Side-chain substitutions in a minibinder against a Chloroflexota dual specificity phosphatase

The starting design is a 79-residue minibinder of three helices. It lays its first and third helices against a patch of helices and loops on a dual specificity protein phosphatase family protein from a Chloroflexota bacterium. All structures here are computed, as is every verdict on whether binding rises, falls or holds; nothing is measured.

Target sequence, possibly one domain of the protein: MTADWITQRLAVSGYPSSKTDFGQFDAIINVDKYTPYKTDTYTEHLPLLDGPGNPPEEVAIVVRRIDHLTAKGRLLVHCASGVSRSPFVIALYFTWRYGLFWDDALGLVAKRRTRALNIDRGLLEQTEQVLAALANGRR

Starting design: MRRRLDRREIRRNARRVRRSFRRYLRAQKNGASSSEIAELYSELVRDMRAAIKVLEENSGHPDAPRYRRRVSFLLEVLR

This is the structural model for those sequences.
Amino acid sequence: MTADWITQRLAVSGYPSSKTDFGQFDAIINVDKYTPYKTDTYTEHLPLLDGPGNPPEEVAIVVRRIDHLTAKGRLLVHCASGVSRSPFVIALYFTWRYGLFWDDALGLVAKRRTRALNIDRGLLEQTEQVLAALANGRR
Amino acid sequence: MRRRLDRREIRRNARRVRRSFRRYLRAQKNGASSSEIAELYSELVRDMRAAIKVLEENSGHPDAPRYRRRVSFLLEVLR
């Protein structure tokens, strides 16, 4: 597993392993359906489909948890390979929280991730619906 | 009339920051030389700081908080 720091408080990866230095994180958000590791680090398991069919409000919940947990410490957001679901929610977070244009948010994540992004088209098609859900939620 | 001028200056600075940010990202992705990347980074930082100054001078504009948040975030994360 290679964790890539996108900001000083936010990292992205695929699955952690038994070799992962979990001490570098104060919290983990796992957006995959599996948890193939054990850790004492606080973890939120918020599974998302790698494709269409996620309710936009459930994706928005993940983005709000990113905001909350990065305010408190160093956060890892991961999926299976770290190239689709976790980059997608991080880019949504940058767009929603900091007002980056969507293309620029994706560009920042892609620049900092050491693997090429391959975000599922079905996820990308829901971007505006999730941003709309975020706009109506937390102020 | 005055509100129009302020809004144009804010938008002009926003476009300048975005252009230099995208040039910086593109150069790094394309494997540009260290000296070219350093030059683009310096230009980007200059543009971001100029934008912050304009936003501080126009703090009452309704778009200023959102744009300030964007530029401040970029300046921090790209440091």
């Amino acid at each position: 597993m290679t964790a890539d720091w996108i900001t000083q408080r936010l990292a992205v990866s695929g699955y952690p392993s038994s070799k992962t230095d979990f001490g570098q994180f104060d919290a983990i958000i796992n957006v995959d359906k599996y948890t193939p590791y054990k850790t004492d680090t606080y973890t939120e398991h918020l599974p998302l489909l790698d494709g269409p069919g996620n309710p936009p409000e459930e994706v928005a919940i993940v983005v709000r948890r990113i905001d909350h947990l990065t305010a408190k410490g160093r956060l890892l957001v991961h999926c299976a390979s770290g190239v689709s679901r976790s980059p997608f929610v991080i880019a949504l977070y940058f767009t929603w929280r900091y007002g980056l244009f969507w293309d620029d948010a994706l560009g920042l994540v892609a620049k900092r991730r050491t693997r090429a992004l391959n975000i599922d088209r079905g996820l990308l098609e829901q971007t505006e619906q999730v941003l709309a859900a975020l706009a109506n939620g937390r102020r | 009339m005055r509100r129009r001028l302020d809004r144009r200056e804010i938008r002009r600075n926003a476009r300048r920051v975005r252009r230099s940010f995208r040039r910086y990202l593109r150069a790094q992705k394309n494997g540009a030389s260290s000296s070219e990347i350093a030059e683009l980074y310096s230009e980007l930082v200059r543009d971001m700081r100029a934008a912050i100054k304009v936003l501080e001078e126009n703090s009452g504009h309704p778009d200023a908080p959102r744009y300030r948040r964007r530029v401040s975030f970029l300046l921090e994360v790209l440091r």

On binder helix 1, R18 and R22 form salt bridges with target D104, and R18 also lies against target F101. Binder F21 rests on target D104, L25 on target G107 and K111, and Q28 on that same lysine. On binder helix 3, R69 and R70 hydrogen bond to the target backbone from R97 to G99. Binder F73 sits in a largely hydrophobic pocket of target T7, F94, Y98, L100 and L108, with binder L74 and V77 alongside. Each variant is made from the template, the best design so far, and compared with it. All substitutions are in the binder.

The variant R18Q/F73A/R79E ranks far worse than the starting design. It cannot be placed reliably on the target, so only the old contacts offer clues. Glutamine lacks the charge that pairs binder R18 with target D104, and alanine removes the ring that fills the pocket, while binder R79 has no regular partner to lose. Either of the first two losses could be responsible.

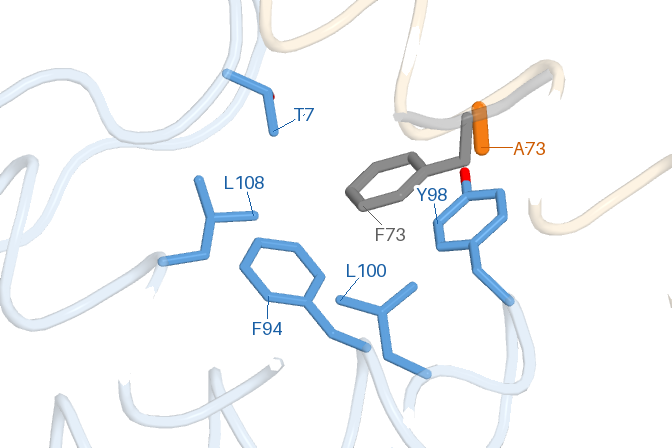
F73A, laid onto the starting pose, with the old side chain in gray, the new one in orange and target T7, F94, Y98, L100 and L108 in blue. Here and below, any dashes link polar atoms that lie close in one sampled model; a bond that most other predictions lack is treated as absent in the text.

With L78M/R79F, predicted binding is greatly reduced. Binder L78 only grazes target L108 and R112, and neither new side chain finds a lasting partner. Elsewhere, binder L25 parts from target G107 and binder V77 from target T7. The altered chain end may shift how the binder sits, but these small changes hardly explain so large a drop.

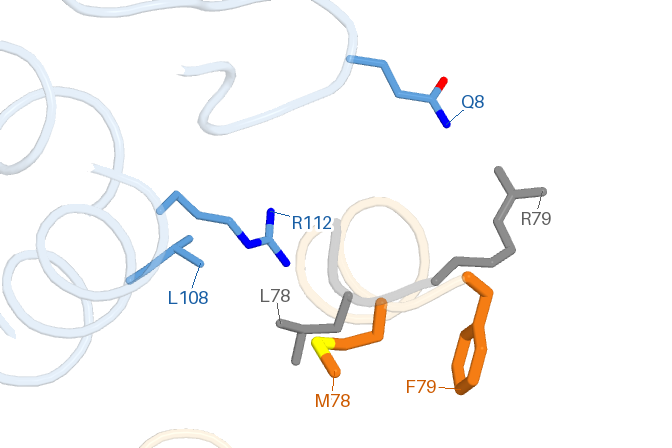
L78M/R79F, with target Q8, L108 and R112.

Y41H/V77I improves predicted binding and becomes the template. Position 41, on binder helix 2, stays out of the interface with either residue. Isoleucine at 77 keeps valine's contacts with target T7 and L108 and its backbone hydrogen bond to target R112, while binder R70 loses touch with target F101. The extra carbon may fill the pocket's edge more snugly, although the histidine could equally contribute through the binder's own fold.

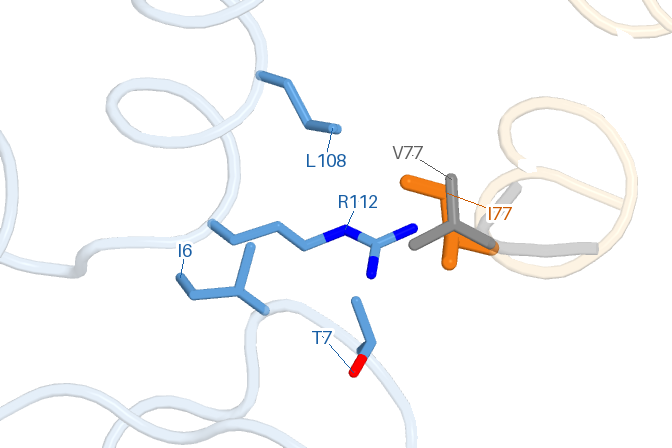
V77I among target I6, T7, L108 and R112.

Q28T/F73Y ranks far below the new template and has no dependable bound position. Threonine is shorter than the glutamine that lies against target K111, and is less suited to a helix. Tyrosine brings a hydroxyl to the mostly nonpolar surroundings of binder F73. This pair alone cannot show which matters more.

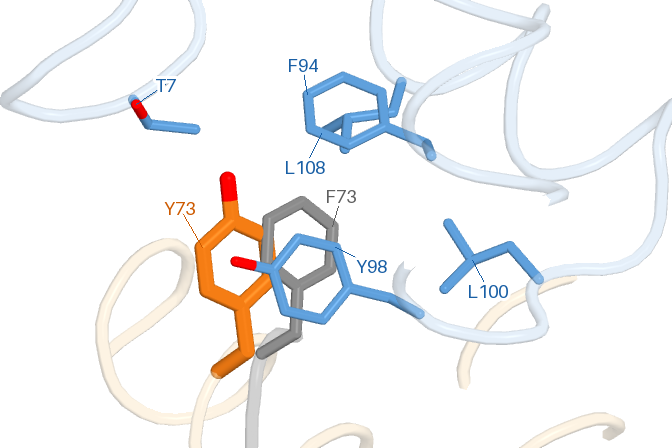
F73Y, with target T7, F94, Y98, L100 and L108.

R22K leaves predicted binding essentially unchanged, and the template keeps its arginine. Lysine forms a salt bridge with target D104 just as arginine does, and binder R70 regains its contact with target F101. A positive charge on a long, flexible side chain seems to serve at position 22 in either form.

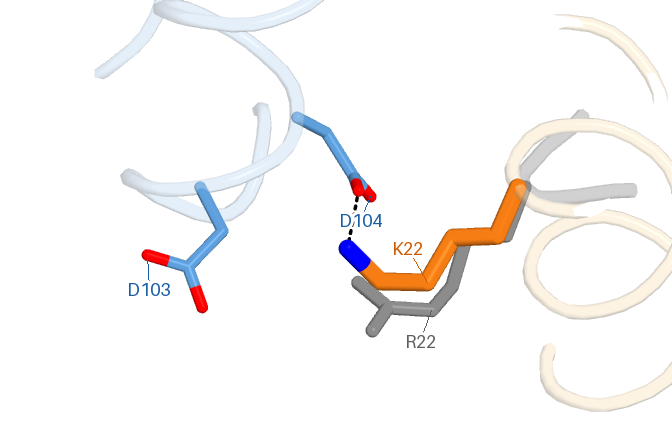
R22K beside target D103 and D104.

F73Y on its own sharply reduces predicted binding. Phenylalanine nestles among target T7, F94, Y98, L100 and L108, whereas the tyrosine variant cannot be docked with any certainty. The only chemical difference is a hydroxyl at the ring's tip, so the pocket probably lacks either room for it or a hydrogen-bonding partner to repay its burial. This substitution would be enough to account for the result of Q28T/F73Y, leaving the effect of Q28T unknown.

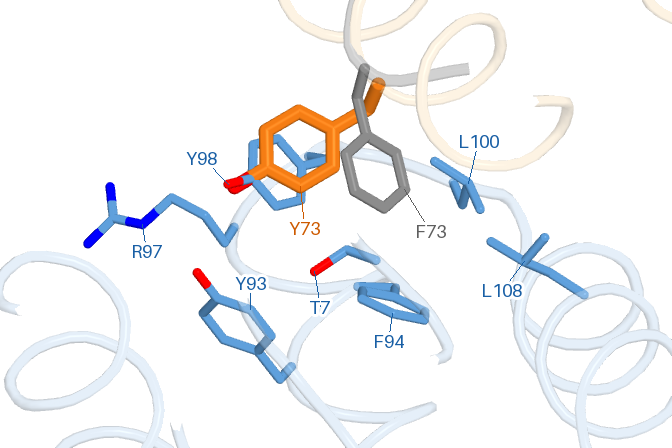
F73Y, overlaid on the template's pose, among target residues including T7, F94, Y98, L100 and L108.

Y24K ranks much worse, and its placement on the target is unresolved. In the template, binder Y24 lies against target K111. An aromatic ring suits both the hydrocarbon stem and the charged tip of a lysine, whereas a second lysine would bring like charges together. Repulsion is a plausible cause, as is losing the ring's support for the binder's fold.

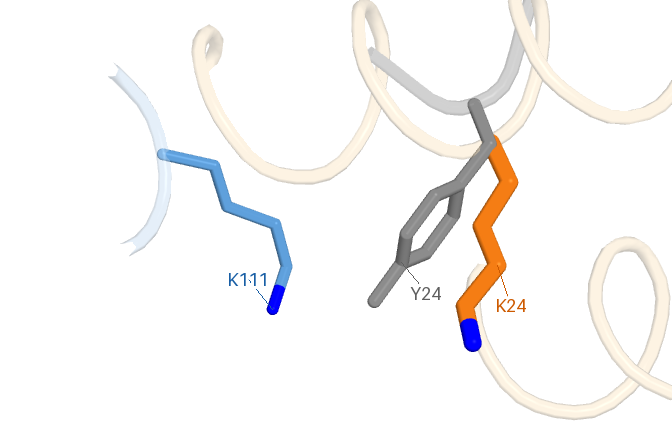
Y24K next to target K111.

Predicted binding falls steeply with F21W/Y24L/L25A, and no clear binding mode emerges. Three contacts along helix 1 change together: a bulkier ring replaces the one over target D104, the aromatic partner of target K111 goes, and the leucine covering target G107 and K111 shrinks to a methyl group. Crowding in one place and a gap in another could both contribute.

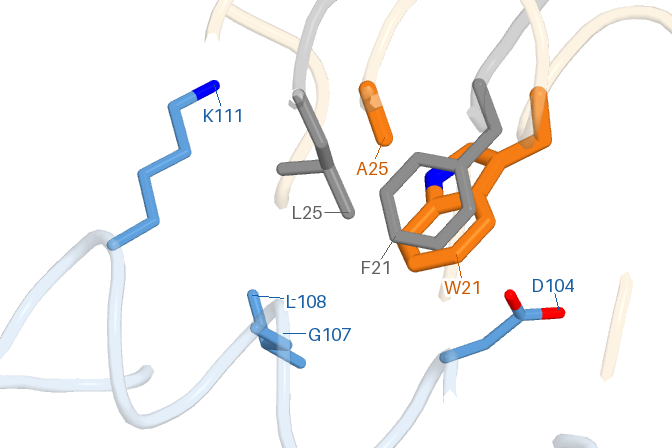
F21W and L25A, with target D104, G107, L108 and K111.

The variant R18F/R22L/R69N ranks far worse and gives no trustworthy complex. Both binder arginines that pair with target D104 become hydrophobic, which would leave that carboxylate without its charged partners. Asparagine at 69 may also be too short to reach the backbone of target R97 or to rest on target Y98, as the template's arginine does. The effects on the two helices cannot be separated.

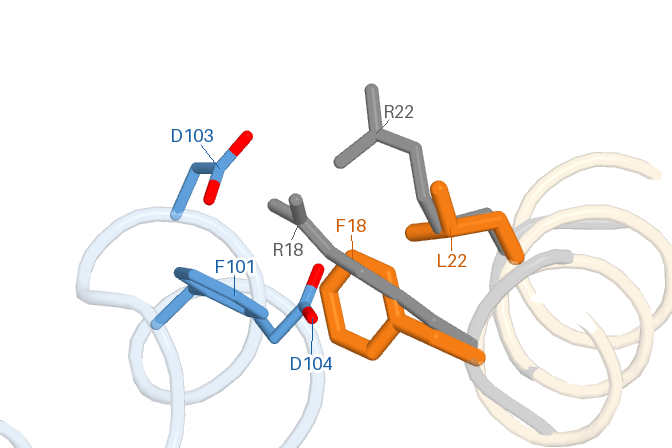
R18F and R22L, superimposed on the template's pose, near target F101, D103 and D104.

R18W/R22Y/L25A likewise brings a large reduction in predicted binding, with the binder's position left uncertain. Aromatic rings could in principle stack against target F101, but they cannot replace the salt bridges to target D104. The result fits a need for positive charge here, though trimming binder L25 away from target G107 and K111 may share the blame.

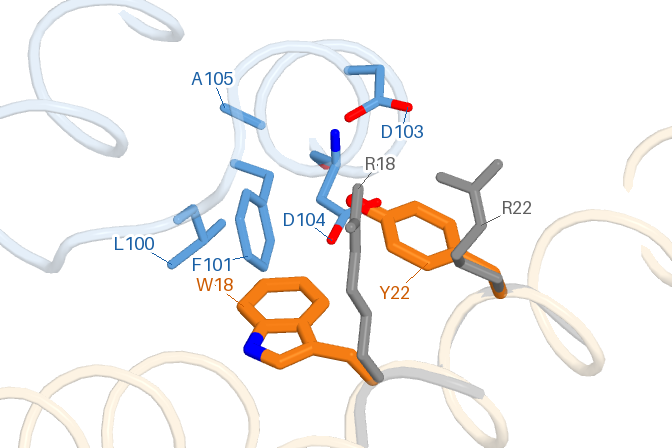
R18W and R22Y, laid onto the template's pose, with target L100, F101, D103, D104 and A105.

The single substitution R69A ranks far worse. Arginine hydrogen bonds to the backbone of target R97 and lies along target Y98; alanine loses the bond and only brushes the tyrosine. The long side chain therefore appears to anchor this part of helix 3, through its polar tip, its stem or both.

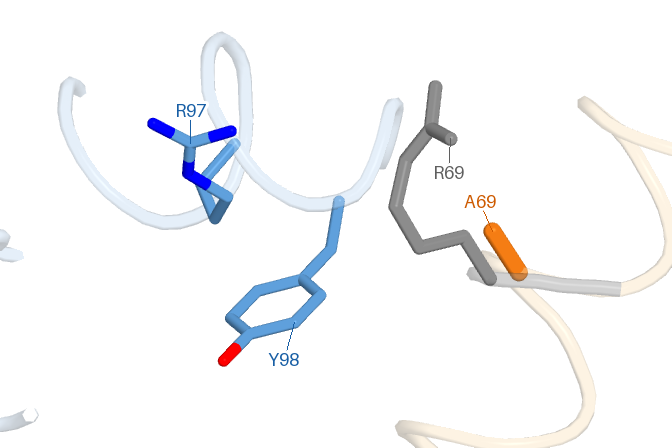
R69A, with target R97 and Y98.

With A14M, predicted binding is improved, and the methionine is carried forward. Neither residue at this helix 1 position makes sustained contact with the target, so the contacts do not explain the gain. Better packing within the binder is one possibility.

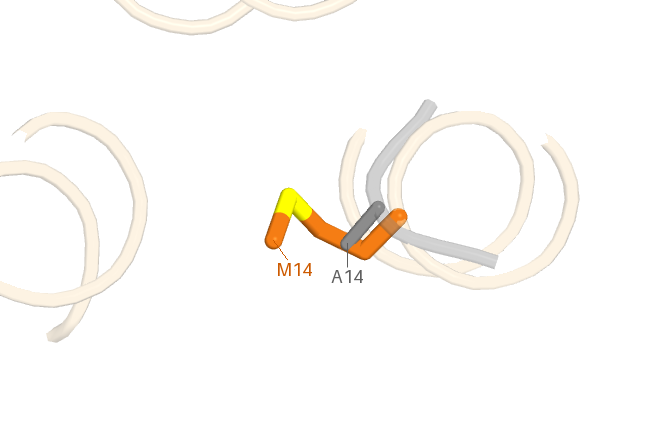
A14M, with no target residue near enough to be drawn.

R69E ranks worse than this updated template. Glutamate stays against target Y98, gains a salt bridge with target R97 and removes a positive charge from near target R138, while binder R70 adds a hydrogen bond to the backbone of target Y98. Yet glutamate cannot donate the hydrogen bond that arginine makes to the backbone of target R97, and that bond may be worth more than the new charge pair. The retained packing and the salt bridge could explain why the penalty is milder than with alanine.

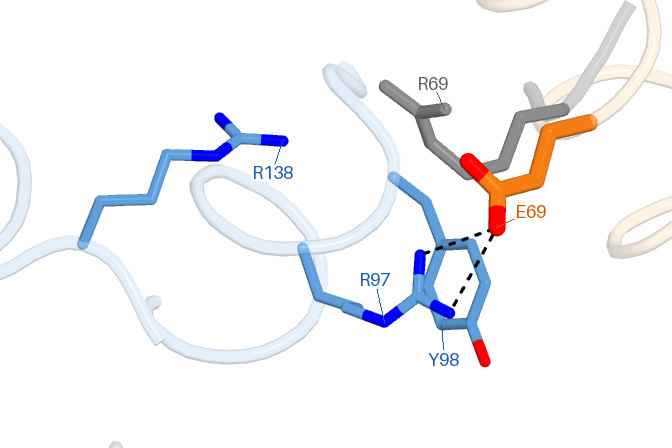
R69E among target R97, Y98 and R138.

For R18A/F21K/L74V, predicted binding is much reduced and no reliable arrangement is found. Alanine gives up the hold of binder R18 on target F101 and D104. Lysine at 21 offers a positive charge where phenylalanine meets target D104, but evidently does not rescue the combination. Binder L74 has only marginal contact with target L100 in this template, so the missing arginine is a likelier cause, though an unproven one.

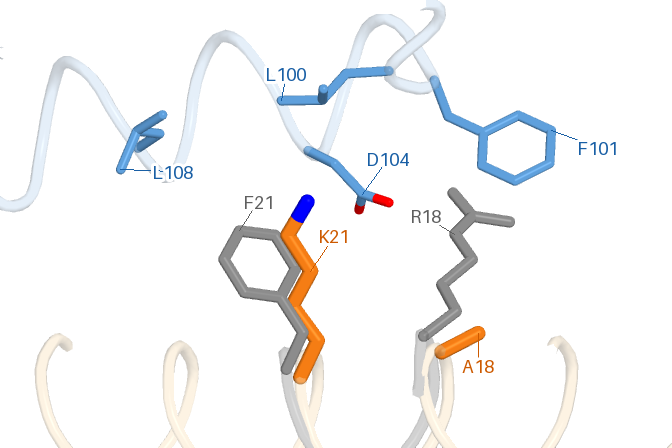
F21K and R18A, overlaid on the template's pose, with target L100, F101, D104 and L108.

F21L/R70M/L78N ranks better and becomes the template. Binder R70 touches target G99 and hydrogen bonds to its backbone; methionine loses that bond but spreads across target G99, L100 and F101, with a backbone-to-backbone hydrogen bond to target Y98. A flexible, nonpolar side chain plausibly suits this hydrophobic loop. At 78, asparagine trades leucine's contact with target K111 for a hydrogen bond to target R112, and at 21 leucine drops the contact with target D104.

Helix 1 also settles differently. Binder L25 moves from target G107 to L108, binder Q28 hydrogen bonds to target R112, and binder K29 reaches the backbone of target A110, while binder Y24 and Q28 leave target K111. The gain belongs to the three substitutions together, since none is tested alone.

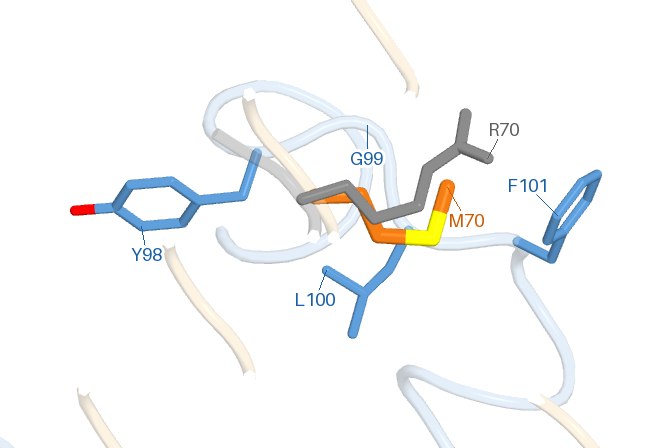
R70M against target Y98, G99, L100 and F101.

L25W/F73M/I77L greatly reduces predicted binding. Tryptophan adds target G107 to the contacts at 25, and leucine at 77 still meets target T7 and L108. Methionine at 73, however, reaches only target Y98 and L100, losing T7 and F94. Binder Q28 also switches from target R112 to K111, and binder R18 and K29 lose their packing against target D104 and K111, respectively. An underfilled pocket is a reasonable explanation, though the bulky tryptophan may also displace helix 1.

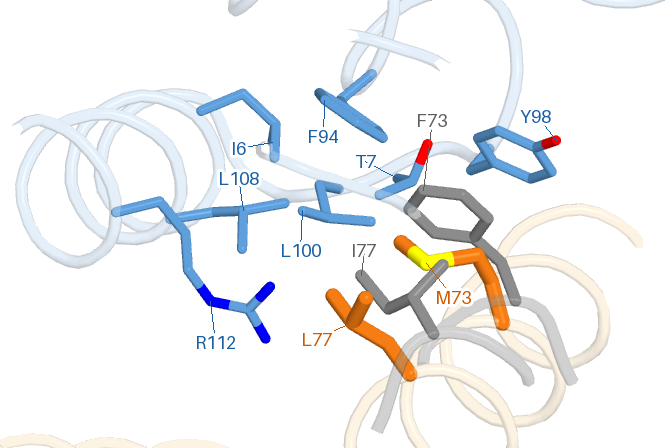
F73M and I77L among target residues including T7, F94, Y98, L100 and L108.

R18E/R79F ranks far below the template. Glutamate still touches target F101 but loses the salt bridge to target D104, whose charge it now shares. Phenylalanine at 79 lies against target L108 and K111, where arginine only skims target Q8. Some packing is gained elsewhere, but binder L25 leaves target L108, and binder Q28 and K29 lose their hydrogen bonds to target R112 and A110. The charge reversal probably outweighs the added contacts, although R79F also appears in an earlier poorly ranked variant and may do harm itself.

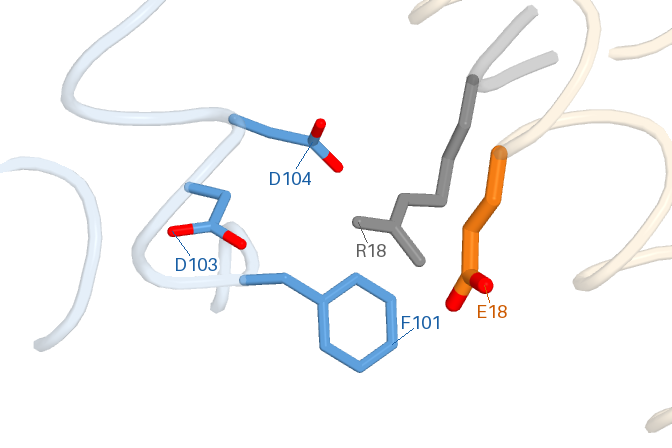
R18E, with target F101, D103 and D104.

The best design overall carries A14M/F21L/Y41H/R70M/V77I/L78N. It ranks far better than the starting design, and its interface is predicted with confidence.

Final design: MRRRLDRREIRRNMRRVRRSLRRYLRAQKNGASSSEIAELHSELVRDMRAAIKVLEENSGHPDAPRYRRMVSFLLEINR

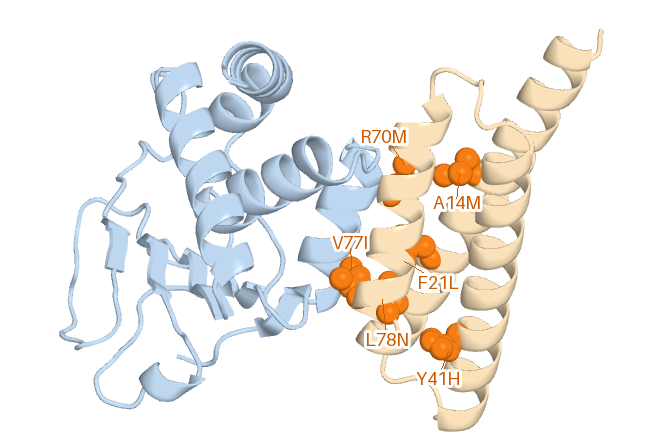
The whole final complex, with the target in pale blue, the binder in pale orange and the side chains that differ from the start as orange spheres.

The predictions favor a binder whose helix 3 places phenylalanine at 73 among target T7, F94, Y98 and L100, and arginine at 69 within reach of the backbone of target R97. Single substitutions support both choices. On helix 1, they favor positive charge facing target D104: every variant lacking R18 ranks far worse, although each has other substitutions too, and lysine serves as well as arginine at 22. With evidence only from combinations, they also favor methionine at 70 over the target's G99 to F101 loop, isoleucine at 77 against target T7 and L108, leucine at 25 against target L108 and K111, and asparagine at 78 toward target R112. In the final model, binder Q28 and K29 add hydrogen bonds around target A110 to R113, and binder R66 and Y67, neither of them tested, help cover target F101.

The predictions argue against tyrosine at 73, alanine or glutamate at 69, and lysine in place of Y24 near target K111. Less directly, they disfavor removing the ring at 73, putting neutral or acidic residues at 18, alanine at 25 or phenylalanine at 79. A new salt bridge or extra hydrophobic contact does not by itself improve predicted binding, particularly when an existing anchor is lost along the way.